A lone phenylalanine supplies the only aromatic ring in a mostly helical site on the PCRF domain-containing protein from Chitinophagales. The rest of the site mixes aliphatic, polar and charged side chains, and an 82-residue minibinder meets it mainly through helices 1 and 3.

Target sequence, possibly one domain of the protein: MDKLEKLKLMDKILRELEDTINSETALVKKIAQLEAENINLGDRTLEKKLPEIFEQIDNALASTTDLQNEYIAARNKFSKDNKLEEVPEL

Starting binder: NNFTPKERRDIQKARKRVRKILDKIEELLLGGNYNEAVKQEIIAEIEDLIADVEAGVYAMPDDDREIMLSLLRRILKWLPRV

In silico complex, binder last:
């Protein structure tokens, strides 16, 4: 694979990670909306499960964010090691 | 649950405040005009609602109060990282 072509693929992956983070953020909000609706309803299954789901999605969000930060560093190192600096650093 | 008439009204008022906060968060995230000052205003609104619920402004059974506080505190932990 051409090294410039690889760097462009790495940048595509970073854009897809950002989209994933945005989707996970929206899911956290949607779970919070369901929890708010259940306050009046008081369903015991939802009372137990929705907080767990909230935390699971937020944990995934934290993991995806950590991966994004690590991969930005890897992309920037690859760019510098191969003298591809015409593509801006992230 | 058999809420008193006052509890029914107060729970609905508090729930509507939660709904409005979540709507503002959605606007912040999806509206294309992310603004750190708006995020801090929403955080302050959540903190104000927590204080009102803790202070007993809204009549509700202790179990329902704790459920609402738990939700609000989790939102408050999450939102600053957005």
């Amino acid at each position: 694979m051409d090294k410039l072509e690889k760097l462009k693929l790495m940048d595509k992956i970073l854009r897809e990670l950002e989209d994933t983070i945005n989707s996970e953020t929206a899911l956290v909000k949607k779970i919070a909306q369901l929890e708010a609706e259940n306050i009046n309803l008081g369903d015991r299954t939802l009372e137990k499960k929705l907080p767990e789901i909230f935390e699971q999605i937020d944990n995934a969000l934290a993991s995806t964010t950590d991966l994004q930060n690590e991969y930005i560093a890897a992309r920037n190192k690859f760019s510098k090691d191969n003298k591809l600096e015409e593509v801006p650093e992230l | 649950n058999n809420f008193t008439p006052k509890e029914r009204r107060d729970i609905q008022k508090a729930r509507k405040r939660v709904r409005k906060i979540l709507d503002k968060i959605e606007e912040l995230l999806l509206g294309g005009n992310y603004n750190e000052a708006v995020k801090q205003e929403i955080i302050a609104e959540i903190e104000d609602l927590i204080a009102d619920v803790e202070a007993g402004v809204y009549a509700m059974p202790d179990d329902d109060r704790e459920i609402m506080l738990s939700l609000l505190r989790r939102i408050l932990k999450w939102l600053p990282r957005v």

All structures here are computed models, and their effects on binding are predicted rather than measured. Each design makes one or more swaps in the parent, the best binder so far.

## Design 1: R74Y

Binder R74, on helix 3, forms a salt bridge with target E35 and lies against P51, F54 and E55. With tyrosine here, predicted binding is reduced. The new ring cannot be placed with confidence, so the cause is uncertain, though losing the positive charge beside E35 is a plausible one.

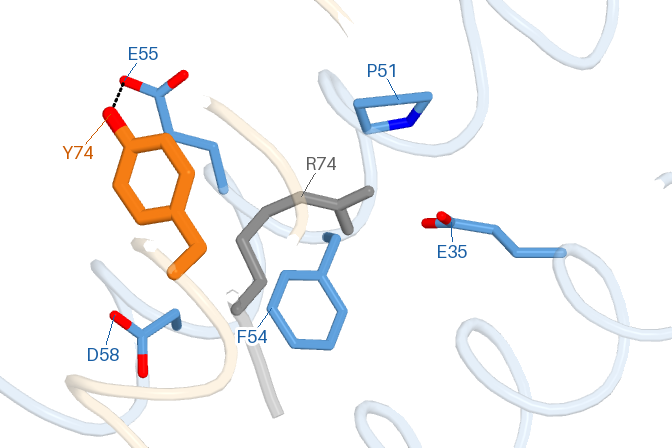
R74Y, with the old side chain in gray, the new one in orange, and target E35, P51, F54, E55 and D58 in blue. These views use one predicted model apiece and draw its polar contacts as dashes; only those that persist from model to model count as bonds in the text.

## Design 2: R15V/D63R

On binder helix 1, R15 pairs with target E37 and touches N40, while D63 on helix 3 has no stable partner. Together the swaps are predicted to strengthen binding greatly, and this design becomes the parent.

V15 nestles against target A36, E37 and I39. R63 forms a salt bridge with target E47 and lies along R44 despite their like charges. Binder V18, D23 and L30 also gain contacts with target A36, K29 and N22, respectively. A compact hydrophobic fit and a new ion pair may both contribute, but their effects cannot be separated.

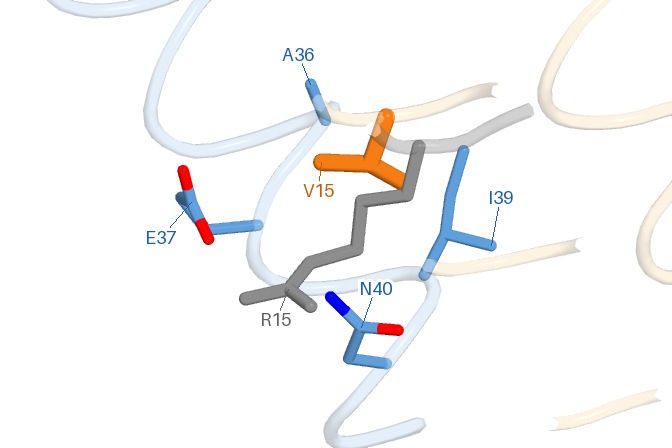
R15V beside target A36, E37, I39 and N40.

## Design 3: V15N/V82I

Binder V15 covers target A36, E37 and I39, and the C-terminal V82 grazes target L61. The design comes out behind in the prediction. N15 hydrogen-bonds to the backbone of target A36 and I82 reaches T25, but the contacts just gained by binder V18, D23 and L30 disappear. A polar amide may be a poor substitute for valine's packing, although either swap could be responsible.

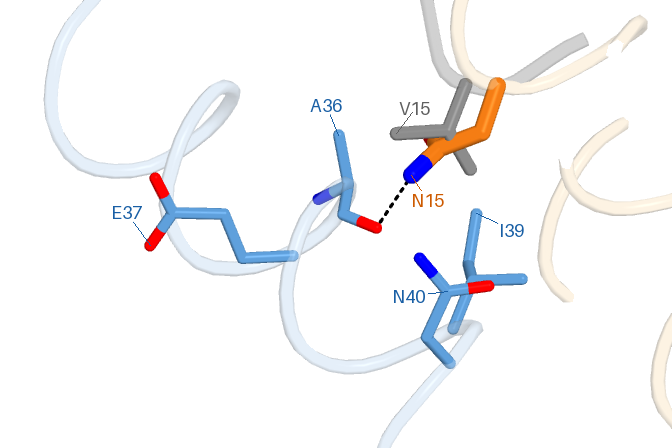
V15N with target A36, E37, I39 and N40.

## Design 4: R63W/R81Y

Both arginines lie on binder helix 3, where R63 engages target R44 and E47, and R81 pairs with target D58. Replacing them is predicted to destabilize the complex severely. Neither aromatic side chain finds a lasting contact, which suggests that salt bridges are given up with nothing in return.

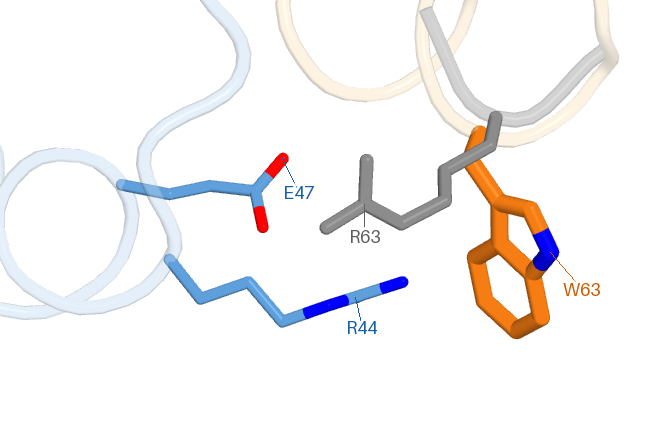
R63W near target R44 and E47.

## Design 5: N1H

In the binder's N-terminal loop, N1 hydrogen-bonds to the backbone of target N40 and L41. Predicted binding is essentially unchanged with histidine, and the parent is kept. H1 only brushes target N40, L41 and G42, so the original hydrogen bonds seem to be worth little, as is common at a chain end.

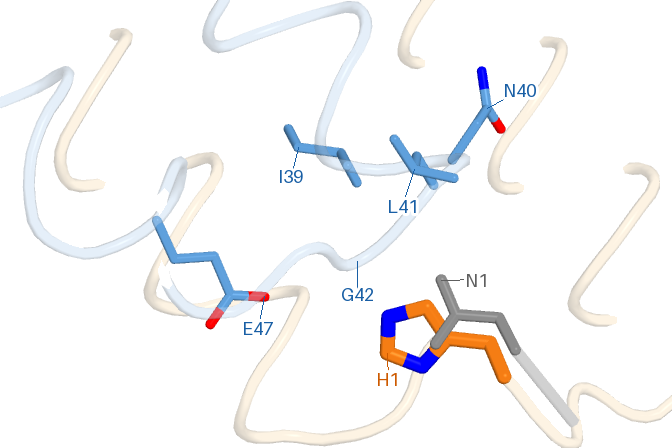
N1H alongside target N40, L41 and G42.

## Design 6: N1I/R81F

The parent uses N1 to reach the target backbone at N40 and L41, and R81 to pair with target D58. This combination is predicted to weaken binding. Neither new residue stays in touch with the target. Since histidine is tolerated at position 1, the missing salt bridge to D58 is the likelier cause.

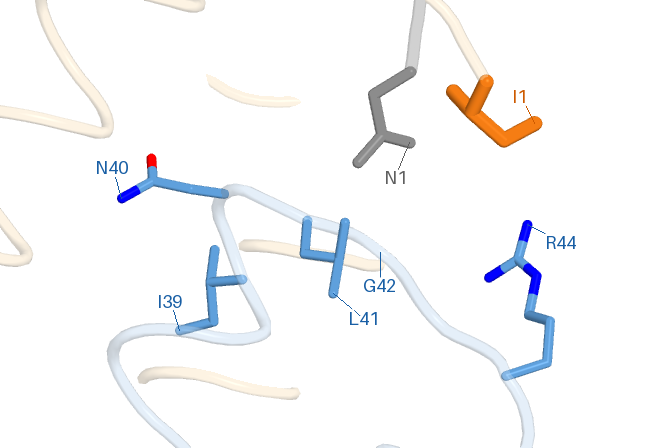
N1I and the target stretch from I39 to G42.

## Design 7: R63V/L71E

Binder R63 meets target R44 and E47, while L71, further along helix 3, rests on target A32, E35 and A36. Predicted binding is sharply reduced. V63 loses hold of the target. E71 hydrogen-bonds to the backbone of target A36 but brings its negative charge close to E35. Repulsion and the cost of burying a carboxylate probably compound the loss of the E47 salt bridge.

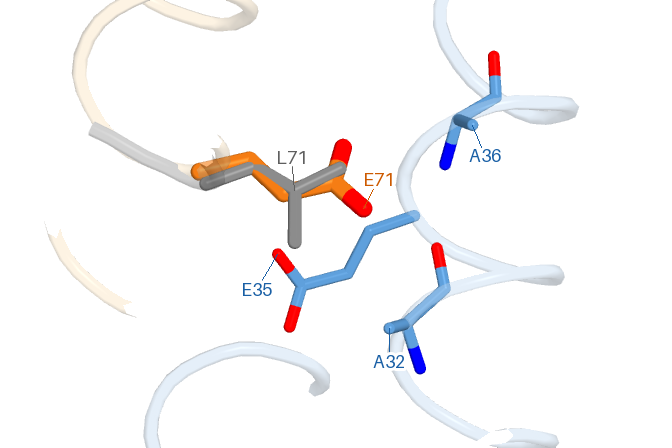
L71E opposite target A32, E35 and A36.

## Design 8: R19L

R19, on binder helix 1, makes a salt bridge with target E37. Leucine is predicted to stabilize the complex, and the swap is carried forward. L19 lies against target Q33 and E37. Binder W78 also gains contact with target K29, while V15 loses contact with target E37. Covering the hydrocarbon parts of polar side chains may be worth more here than an ion pair that competes with water.

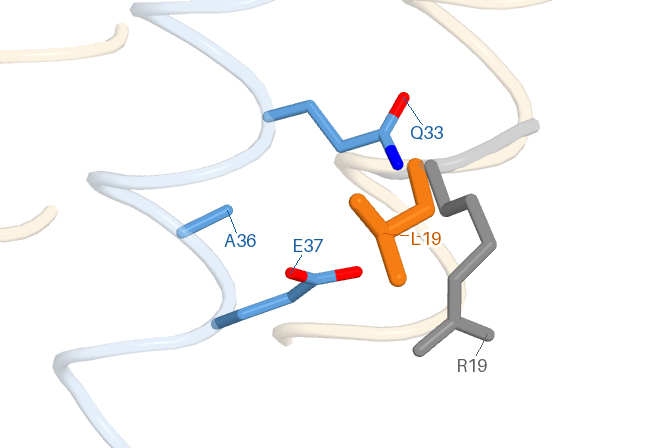
R19L with target Q33, A36 and E37.

## Design 9: V15M/R63F

In the new parent, V15 sits on target A36 and I39, and R63 still engages target R44 and E47. The design falls far behind in the prediction. M15 touches target A36 and E37 but misses I39, and F63 leans on target E47 with no charge to offer it. A poorer fit for the longer methionine and the lost salt bridge could both matter.

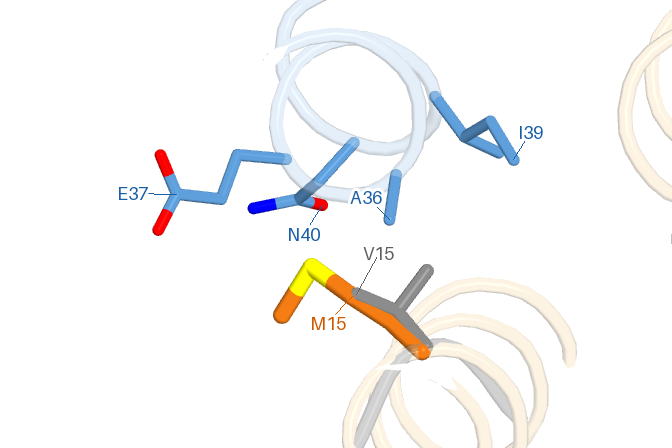
V15M near target A36, E37, I39 and N40.

## Design 10: M68Y

Binder M68, on helix 3, contacts target I39. The swap to tyrosine is predicted to be harmless, but brings no clear gain and is not kept. Y68 also contacts I39, suggesting that either side chain offers enough nonpolar surface.

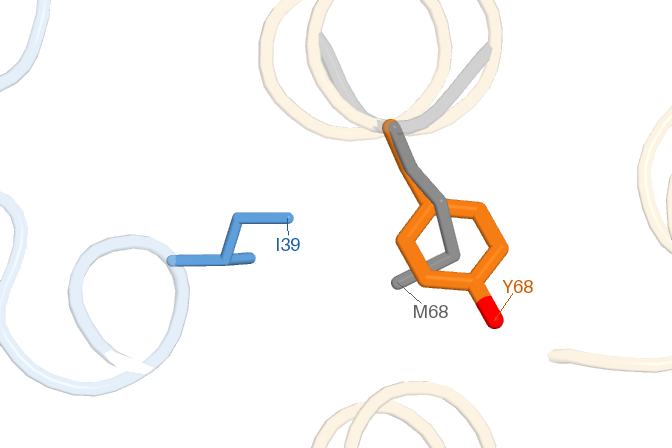
M68Y next to target I39.

## Design 11: W78F

Late in binder helix 3, W78 lies against target V28 and K29. Phenylalanine comes out about level in the prediction, so the parent stands. F78 keeps target V28 and exchanges K29 for L61, apparently a fair trade for the smaller ring.

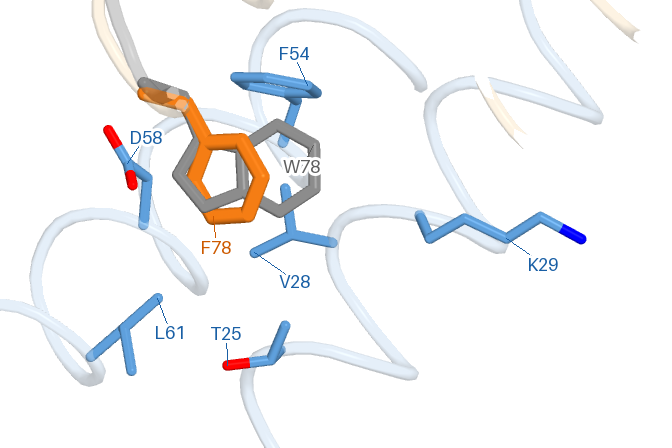
W78F among target T25, V28, K29, F54, D58 and L61.

## Design 12: N1Y

Tyrosine replaces binder N1, whose hydrogen bonds go to the backbone of target N40 and L41. Predicted binding stays much the same, and the swap is left behind. Y1 merely skims target R44, another hint that this terminus contributes little.

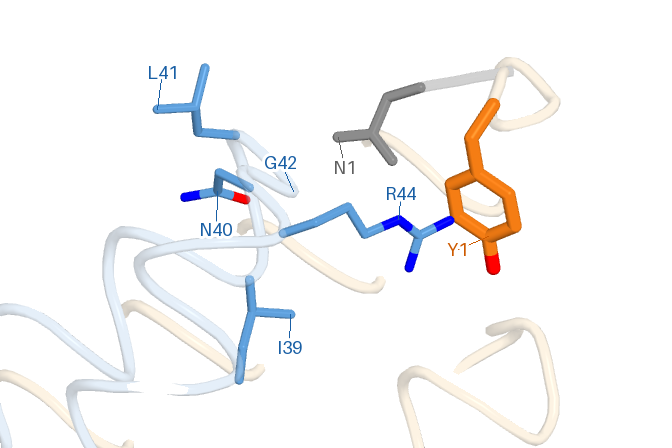
N1Y with target N40, L41, G42 and R44.

## Design 13: D23R

D23, on binder helix 1, forms a salt bridge with target K29. Reversing its charge is predicted to be roughly neutral, and the parent is retained. R23 has no settled partner, while binder W78 and V82 pick up target T25. These contacts may offset the loss, or binder E26, which also pairs with K29 in the starting design, may make D23 dispensable.

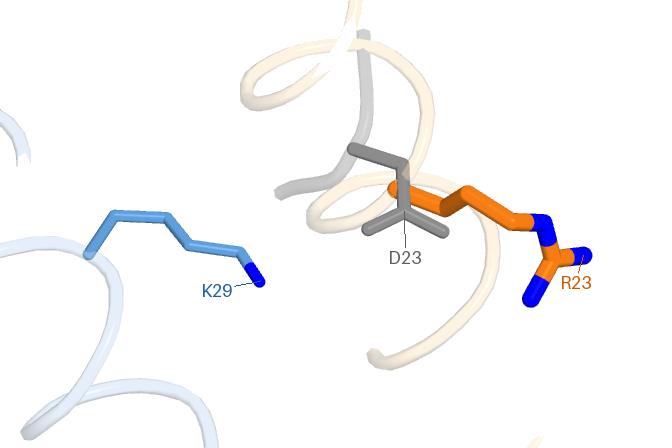
D23R and target K29.

## Design 14: L22F

Binder L22, on helix 1, fits against target K29, A32 and Q33. Phenylalanine is predicted to be harmful. F22 touches the same residues, but neighboring contacts rearrange: binder V15 leaves target A36, and D23 loses its salt bridge to target K29. The ring may be too bulky for the helix to seat as before.

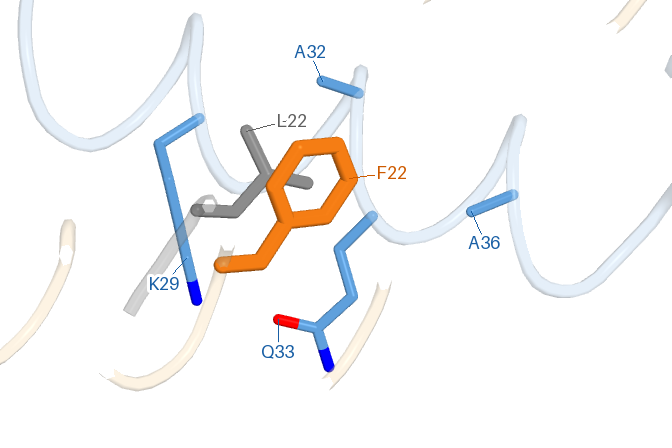
L22F facing target K29, A32, Q33 and A36.

## Design 15: R63H/D64Q

Binder R63 pairs with target E47 beside the like-charged R44, and its neighbor D64 hardly reaches target I39. Predicted binding is about unchanged, and neither swap is kept. H63 lies against target R44 and E47 and hydrogen-bonds to both, while Q64 settles on target I39. Hydrogen bonding with less repulsion may compensate for the salt bridge.

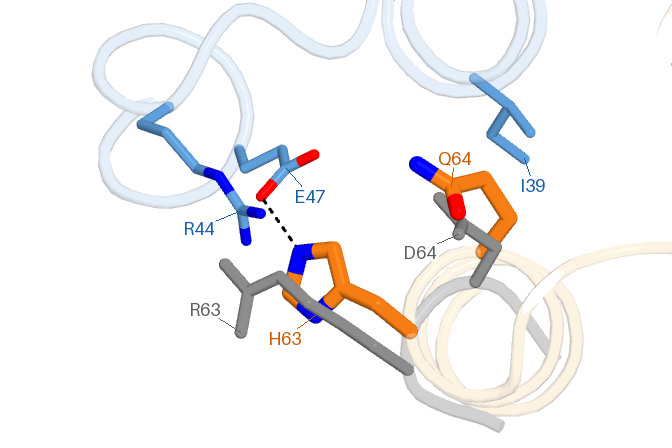
R63H/D64Q with target I39, R44 and E47.

## Design 16: R63H/I67Q

The same histidine swap is combined with one at binder I67, which touches target I39 and E47 from helix 3. The prediction is a near tie, leaving the parent in place. H63 again hydrogen-bonds to target R44 and E47, and Q67 keeps only E47. Position 63 seems to accept a different side chain if it maintains polar contacts.

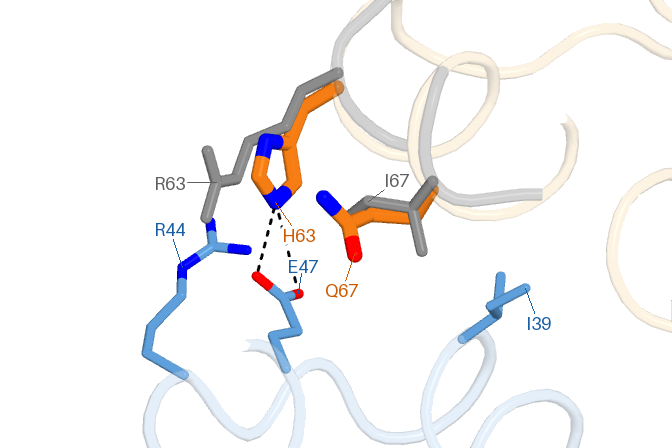
R63H/I67Q beside target I39, R44 and E47.

## Design 17: V82Q

The binder's last residue, V82, has no consistent target contact in this parent. With glutamine, predicted binding is improved, and the design becomes the parent. Q82 makes only glancing contact with target T25 and L61, while binder W78 shifts from target K29 to T25 and I75 loses target A32. These contacts do not clearly explain the gain.

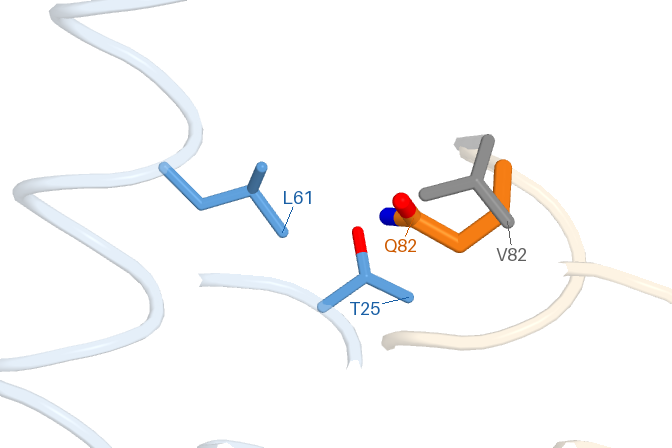
V82Q near target T25 and L61.

## Design 18: N1S/I67Y

Binder N1 now hydrogen-bonds to the backbone of target L41, and I67 rests on target I39 and E47. The pair makes little difference to predicted binding and is not adopted. S1 scarcely meets L41, whereas Y67 hydrogen-bonds to target E35 and spreads over I39, E47 and P51. A broader set of contacts need not bring a better prediction.

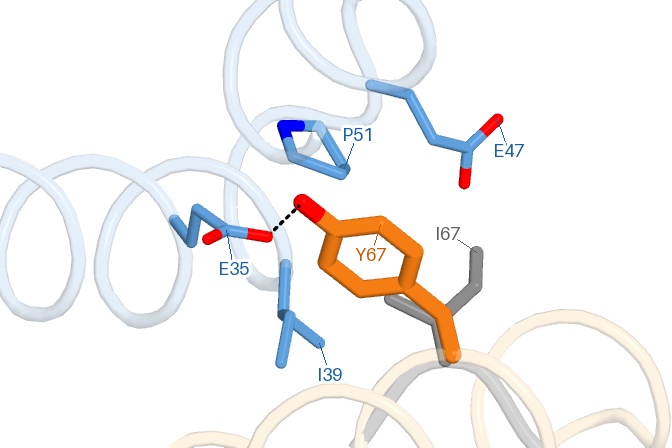
I67Y among target E35, I39, E47 and P51.

## Design 19: L22E/L29F

On binder helix 1, L22 contacts target K29, A32 and Q33, and L29 contacts target T25. The swaps are predicted to weaken binding. E22 stays against target K29 and A32 and hydrogen-bonds to the Q33 backbone. F29 keeps target T25, although binder L30 loses it. Placing a charge against nonpolar A32 is a likely cost, but the phenylalanine may share the blame.

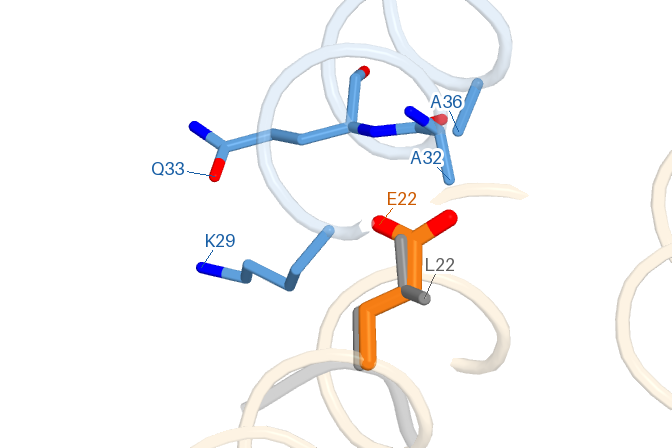
L22E with target K29, A32, Q33 and A36.

## What the target wants from a binder

The best binder overall is design 17, which carries R15V/R19L/D63R/V82Q and comes out far ahead of the start in the prediction.

Final sequence: NNFTPKERRDIQKAVKRVLKILDKIEELLLGGNYNEAVKQEIIAEIEDLIADVEAGVYAMPDRDREIMLSLLRRILKWLPRQ

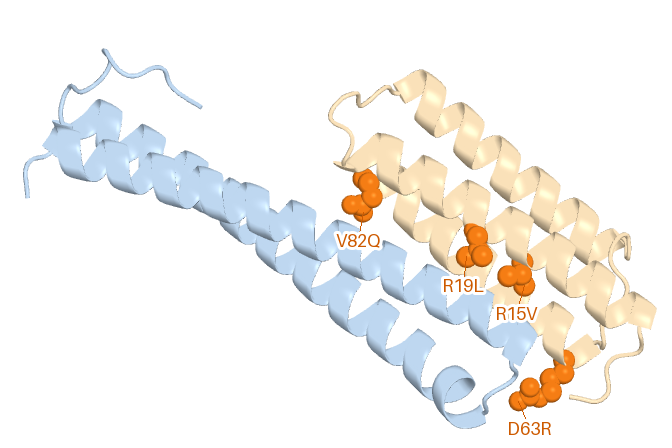
The final complex, with the target in pale blue, the binder in pale orange and the side chains that differ from the start as orange spheres.

The predictions favor aliphatic side chains of modest size over the target's A32, A36 and I39 and their neighbors: valine at binder position 15 and leucine at 19, 22 and 71. Around this core they favor arginines at 74 and 81, paired with target E35 and D58, and an arginine or histidine at 63 that makes polar contact with target E47. Glutamine is preferred to valine at 82, for unclear reasons. The evidence for positions 15, 63, 71 and 81 comes only from paired swaps and is less certain.

Binder positions 1, 23, 64, 67, 68 and 78 appear more accommodating, though only aromatic replacements are tried at the last two. The predictions argue against extra bulk at 22, polar or acidic side chains in the core, and nonpolar or large aromatic replacements for the arginines at 63, 74 and 81.